A proline on an exposed loop marks our site on endoribonuclease L-PSP from Paracoccaceae. Glutamates flank it, leucines follow, and a second loop offers a valine. The binder is a nanobody of 120 residues.

Target sequence: MYHEVIESPEAPLPLGTYTQARKAGNMIFLSGQAPIDPVEGSLAACTPEVQIRQCLKNLAAVARQAGGSLDDVVKVTVFLTDFGDFPIVNRCMAEFFSEPYPARSAVGAVALPAGGAVAIEAIMMLETC

Starting nanobody: DVQLVESGGGLVQPGGSLRLSCAASGDISTLNYMGWYRQAPGKQRELVATIFRNGKLFYADSVKGRFTISRDNAKNTVYLQMNSLRPEDTAVYYCNAKTAVSDTTLEYYWGQGTLVTVSS

Every structure and binding outcome here is a computational estimate, and none has been measured. Residues are numbered sequentially along each chain, without an antibody scheme.

At the start, the binder's L47, T50, F52 and F58 surround target P9. Its Y33, K98 and L106 meet target L13, while its Y37, R45, Y108 and W110 gather around target V39.

Problem: In CDR1, Y33 hydrogen-bonds to target E7 and rests against target L13. What does the replacement Y33Q do?

Solution: Predicted affinity rises, and this mutant becomes the running best. Glutamine gives up the hydrogen bond but touches target P9 as well as L13. A slimmer, flexible side chain may fit this loop more easily.

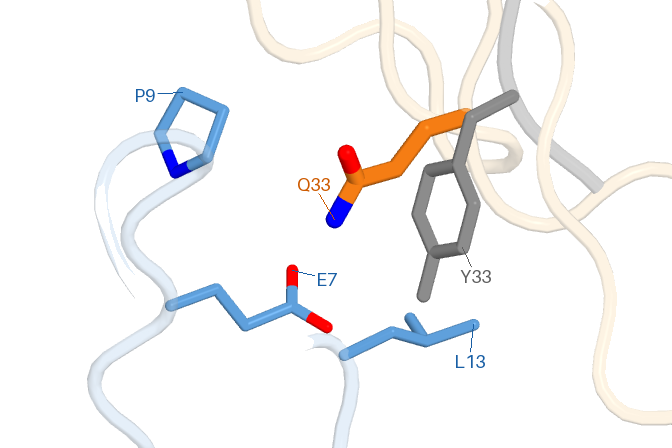
Y33Q beside target E7, P9 and L13, with the old side chain gray, the new one orange and target residues blue. These views use one predicted model apiece and draw its polar contacts as dashes; the text goes by what most predictions agree on, which may be fewer bonds.

Problem: F58 in CDR2 lies against target P9 and E10, and Y108 in CDR3 covers target V39, E40 and G41. How do F58Y and Y108R fare together?

Solution: Predicted binding is greatly reduced, and the mutant has no reliable placement on the target. Arginine might seem a natural partner for target E40, but either replacement could be responsible for the loss.

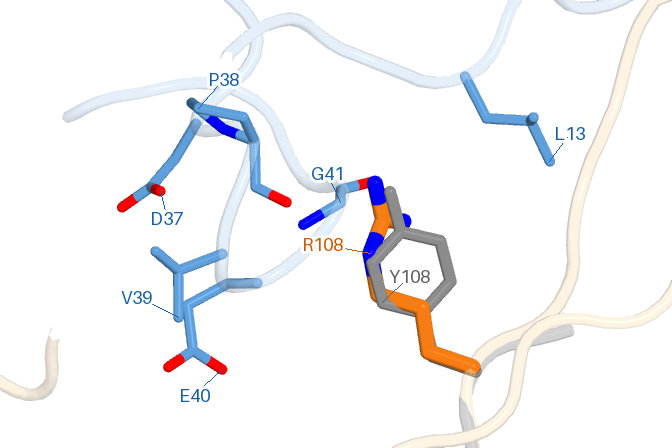
Y108R overlaid on the earlier design's pose, near target P38, V39, E40 and G41.

Problem: Suppose only Y108 changes. Can Y108I stand in for the ring along target V39, E40 and G41?

Solution: Predicted affinity falls. Isoleucine reaches only target V39, although binder A100 picks up target L15. Hydrophobic character alone apparently cannot substitute for the ring's length and flat face.

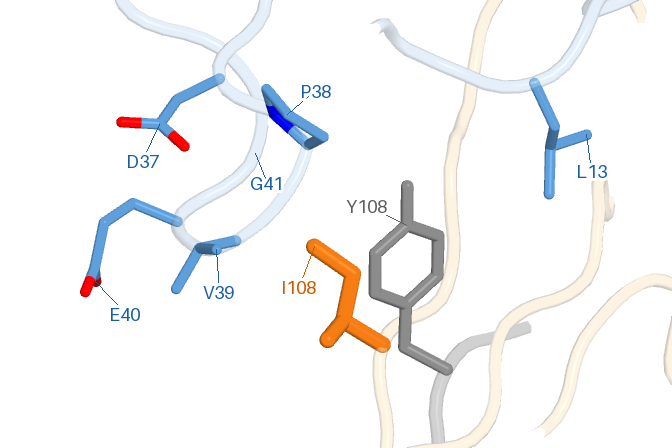
Y108I with target P38, V39, E40 and G41.

Problem: F52 in CDR2 presses against target E7 and P9. What happens when F52Y adds a hydroxyl?

Solution: Predicted affinity falls steeply. No dependable bound model emerges, so contacts cannot tell us why. Perhaps the hydroxyl lacks room, or is buried without a partner.

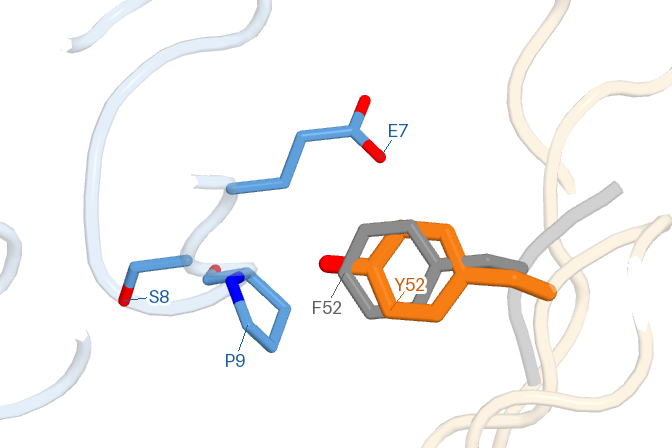
F52Y next to target E7, S8 and P9.

Problem: N32 in CDR1 touches target L13, and T50 in CDR2 touches target P9. What follows from removing one side chain and enlarging the other, with N32G and T50L?

Solution: Predicted binding is sharply reduced, leaving the docking uncertain. Glycine could loosen CDR1 or leucine could crowd the proline, and this pair cannot separate the possibilities.

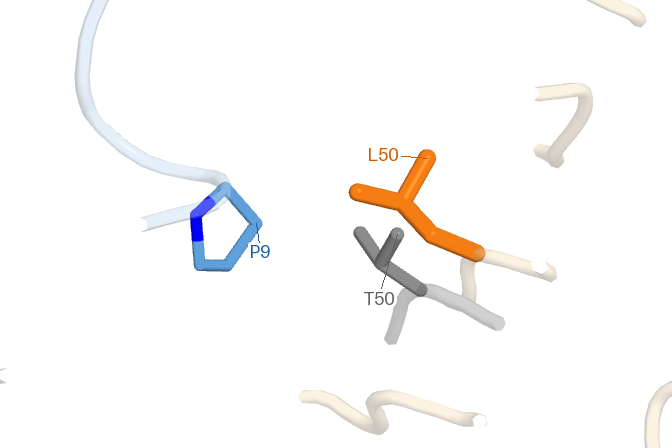
T50L beside target P9.

Problem: The binder's F52 contacts target E7 and P9, while its F58 contacts target P9 and E10. What if F52S and F58L exchange both rings for smaller groups?

Solution: There is a large fall in predicted affinity, with no convincing complex. Proline often stacks against aromatic faces, so losing these rings is a plausible cause, though their shares are unknown.

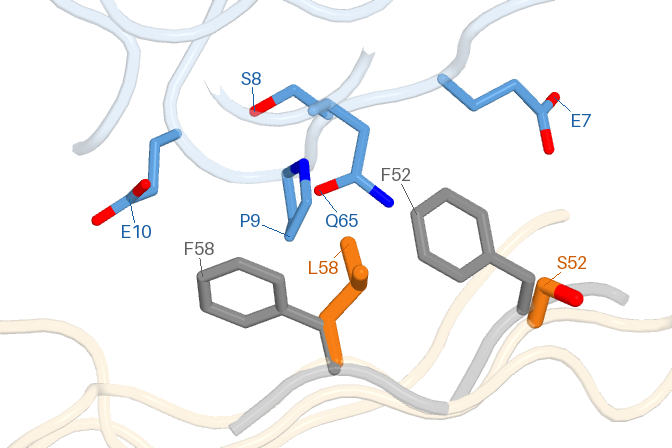
F52S and F58L overlaid on the earlier design's pose, with target E7, P9, E10 and Q65.

Problem: F58K puts a positive charge where the ring meets target P9 and the acidic E10. How does that trade work out?

Solution: Predicted binding is strongly reduced, and the nanobody cannot be placed with confidence. Any attraction to the glutamate seems to count for less than a broad surface against the proline.

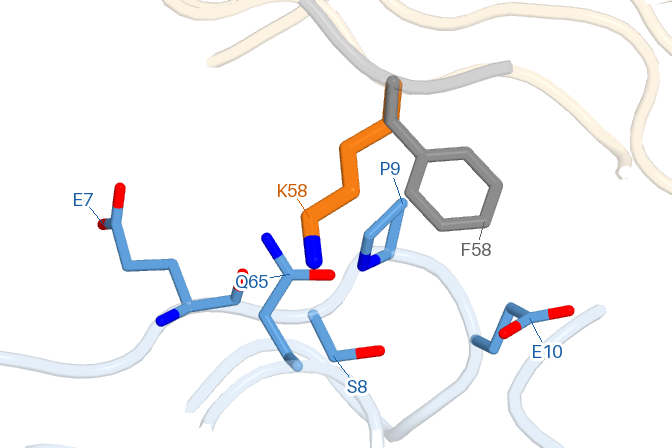
F58K overlaid on the earlier design's pose, near target P9, E10 and Q65.

Problem: L106 in CDR3 leans on target L13 and L15. Does moving its branch point, with L106I, matter?

Solution: Predicted binding is essentially unchanged, and the running best keeps leucine. Isoleucine meets the same target leucines, while binder Q33 slips off target L13. Either aliphatic shape appears to serve.

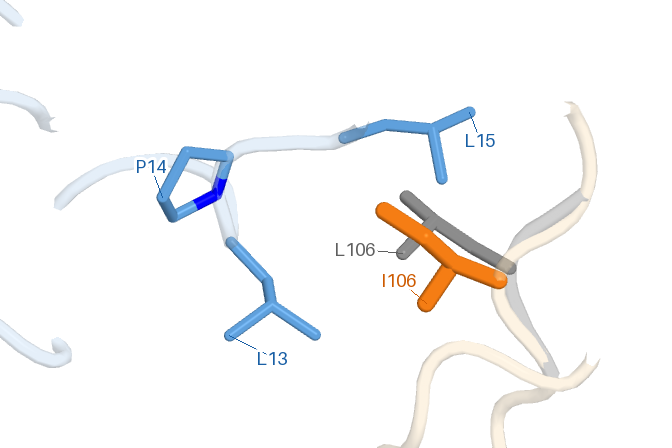
L106I with target L13, P14 and L15.

Problem: Return to the binder's Y108, spread over target V39, E40 and G41. What would you expect from a small amide, Y108N?

Solution: Predicted affinity falls. Asparagine hydrogen-bonds to the backbone of target V39 and E40, and binder K98 bonds to that of V39, while binder Q33 loses target L13. The new bonds probably fail to repay the lost packing, since polar groups must shed water to form them.

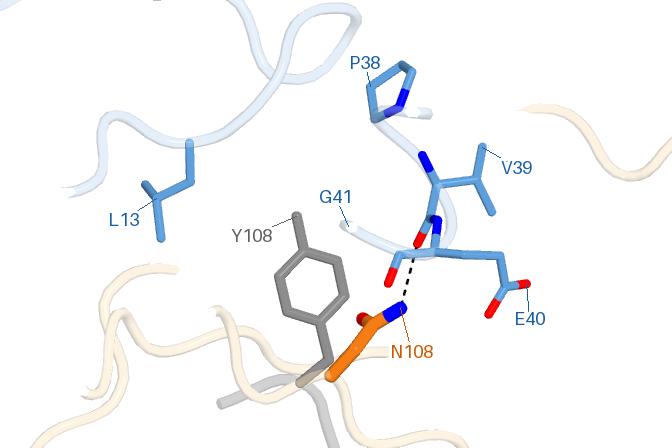
Y108N beside target P38, V39, E40 and G41.

Problem: T105 in CDR3 only grazes target L15. What comes of making it larger and more hydrophobic with T105L?

Solution: Predicted binding is reduced. Leucine still only brushes target L15, and binder Q33 loses its contact with target L13. The extra hydrophobic surface seems to find little to cover.

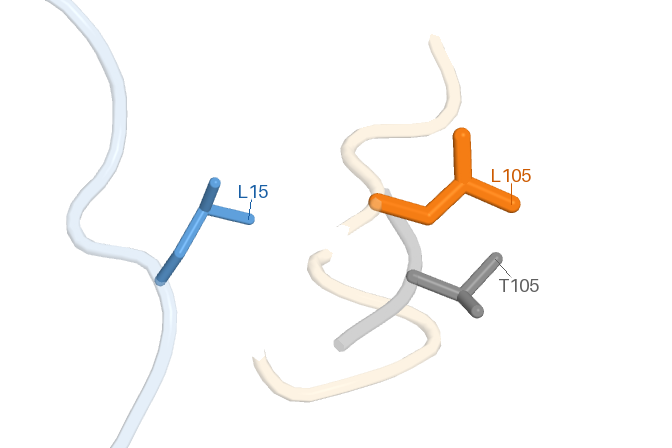
T105L near target L15.

Problem: The binder's Q33 sits against target P9 and L13, and its L106 against target L13 and L15. How does this nonpolar patch receive Q33F and L106F?

Solution: Predicted affinity falls a long way, and no trustworthy arrangement is found. The rings may overcrowd the space around target L13, but neither can be blamed individually.

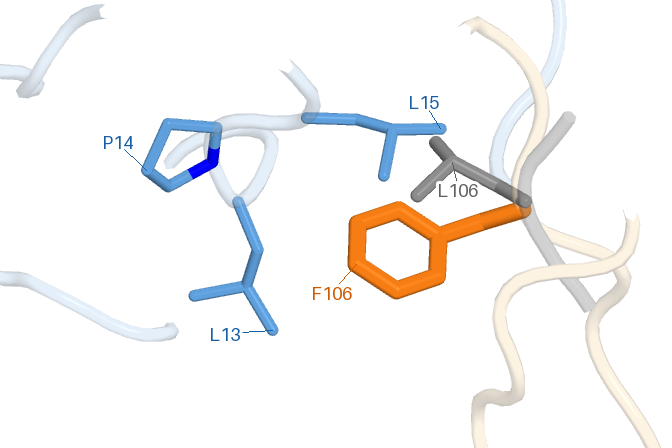
L106F with target L13, P14 and L15.

Problem: In CDR3, T99 scarcely reaches target L13, and V101 makes no consistent contact. What do T99N and V101P change?

Solution: Predicted binding is improved, so both join Y33Q in the running best. The contacts do not explain it, because N99 still only skims target L13 and P101 has no regular partner. Proline might stiffen CDR3 in a useful shape, but the gain belongs to the pair.

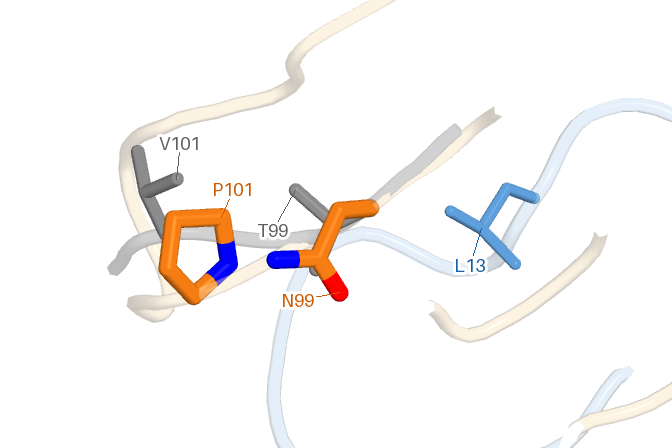
T99N and V101P with target L13.

Problem: With CDR3 altered, the binder's F52 still rests on target E7 and P9. How does F52Y behave in this background?

Solution: Once again predicted affinity falls sharply, and the binding geometry is unresolved. The repetition strengthens the inference that the hydroxyl itself fits poorly here.

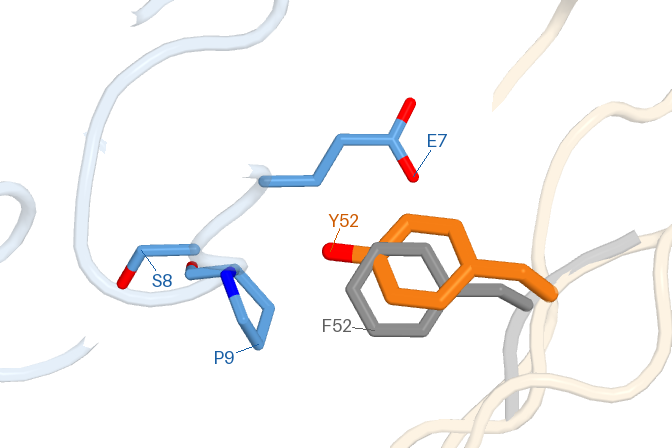
F52Y beside target E7, S8 and P9.

Problem: In the running best, Q33 touches target P9, and A100 in CDR3 touches target L13. What about adding charge and bulk through Q33K and A100W?

Solution: Predicted binding is heavily reduced, without a credible complex to inspect. Lysine may be awkward beside nonpolar residues even with target E7 nearby, or tryptophan may be too big for alanine's place.

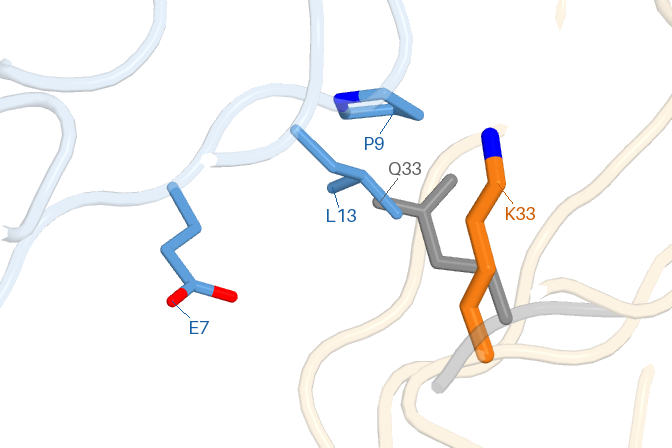
Q33K near target E7, P9 and L13.

Problem: F52G removes the side chain that meets target E7 and P9, and frees the CDR2 backbone. Which way does the prediction go?

Solution: Predicted affinity falls greatly, and the mutant's position is uncertain. Glycine presumably leaves the proline partly uncovered. Taken with F52Y, this suggests a position closely matched to phenylalanine.

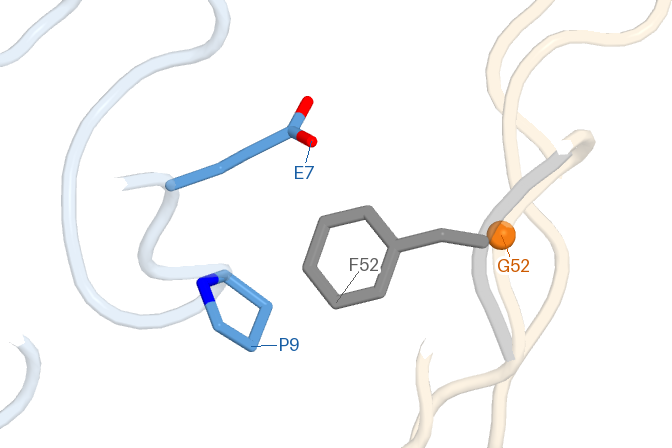
F52G overlaid on the earlier design's pose, with target E7 and P9.

Problem: The binder's F58 lies on target P9 and E10. What does the larger ring system of F58W bring?

Solution: Predicted affinity rises, and W58 is carried into the running best. Tryptophan keeps those contacts and adds a hydrogen bond to target Q65. Its indole probably suits the spot by offering an aromatic face and an NH donor together.

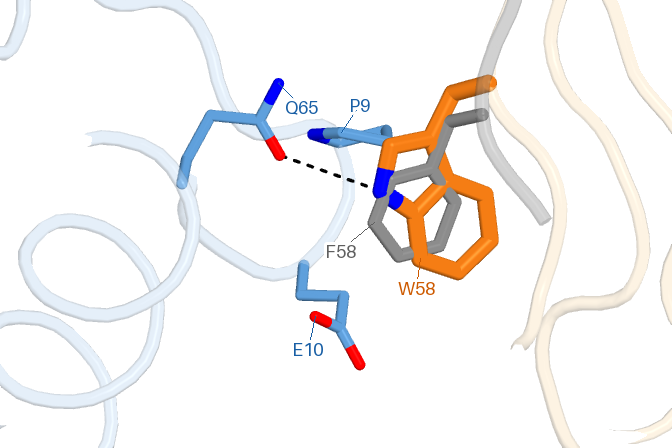
F58W with target P9, E10 and Q65.

Problem: L31 in CDR1 has no lasting contact with the target. What is the effect of its isomer, in L31I?

Solution: Predicted binding is reduced. Isoleucine makes no lasting contact either, so the interface offers no explanation. Branching nearer the backbone might shift the shape of CDR1.

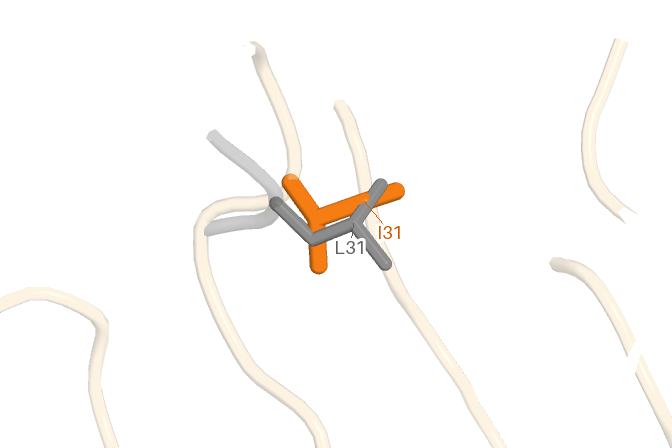
L31I, with no target residue close enough to be drawn.

Problem: The binder's Y108 now hydrogen-bonds to the backbone of target P38 while covering V39, E40 and G41. How does Y108Q, a longer amide than asparagine, compare?

Solution: Predicted affinity falls. Glutamine bonds to the backbone of target V39 and E40, but the ring's packing and its bond to target P38 are gone. As with asparagine, hydrogen bonds seem insufficient to replace broad coverage of this loop.

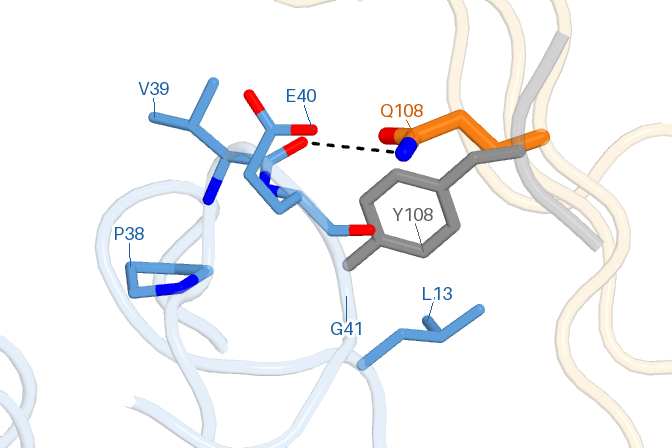
Y108Q beside target P38, V39, E40 and G41.

The best design overall carries Y33Q, F58W, T99N and V101P. Its predicted binding is greatly improved over the start, and its interface is modelled with moderate confidence.

Final nanobody: DVQLVESGGGLVQPGGSLRLSCAASGDISTLNQMGWYRQAPGKQRELVATIFRNGKLWYADSVKGRFTISRDNAKNTVYLQMNSLRPEDTAVYYCNAKNAPSDTTLEYYWGQGTLVTVSS

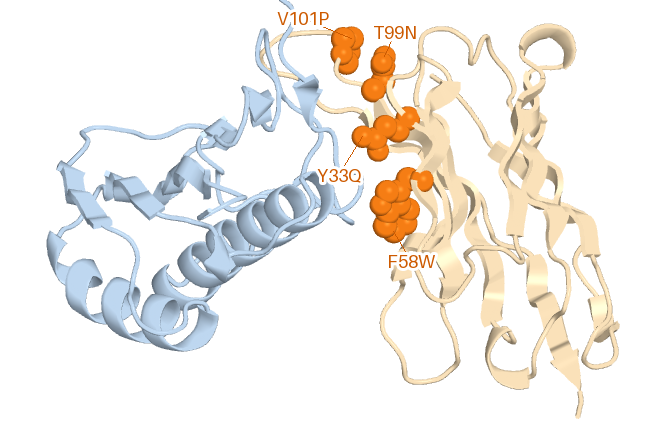
The whole final complex, with the target pale blue, the binder pale orange and side chains that differ from the start as orange spheres.

So what does this target want from a binder? Around target P9, the predictions favor aromatic faces: phenylalanine at binder position 52 and tryptophan at 58, which also reaches target Q65, with the binder's L47 and T50 alongside. On the loop around target V39, they favor tyrosine at 108 over isoleucine or either amide, next to the framework's Y37 and W110. Near target L13, they favor moderate size, with glutamine over tyrosine at 33 and either leucine or isoleucine at 106. The binder's N99 and P101 are favored as a pair, despite little direct contact.

The predictions argue against adding a hydroxyl or removing the ring at 52, and against lysine at 58, leucine at 105 and isoleucine at 31. Extra bulk at 33, 50, 100 or 106 and positive charge at 33 or 108 are also suspect, though that evidence comes only from paired replacements. For all the glutamates at this site, the predictions favor close-fitting, uncharged side chains against its proline, leucines and valine.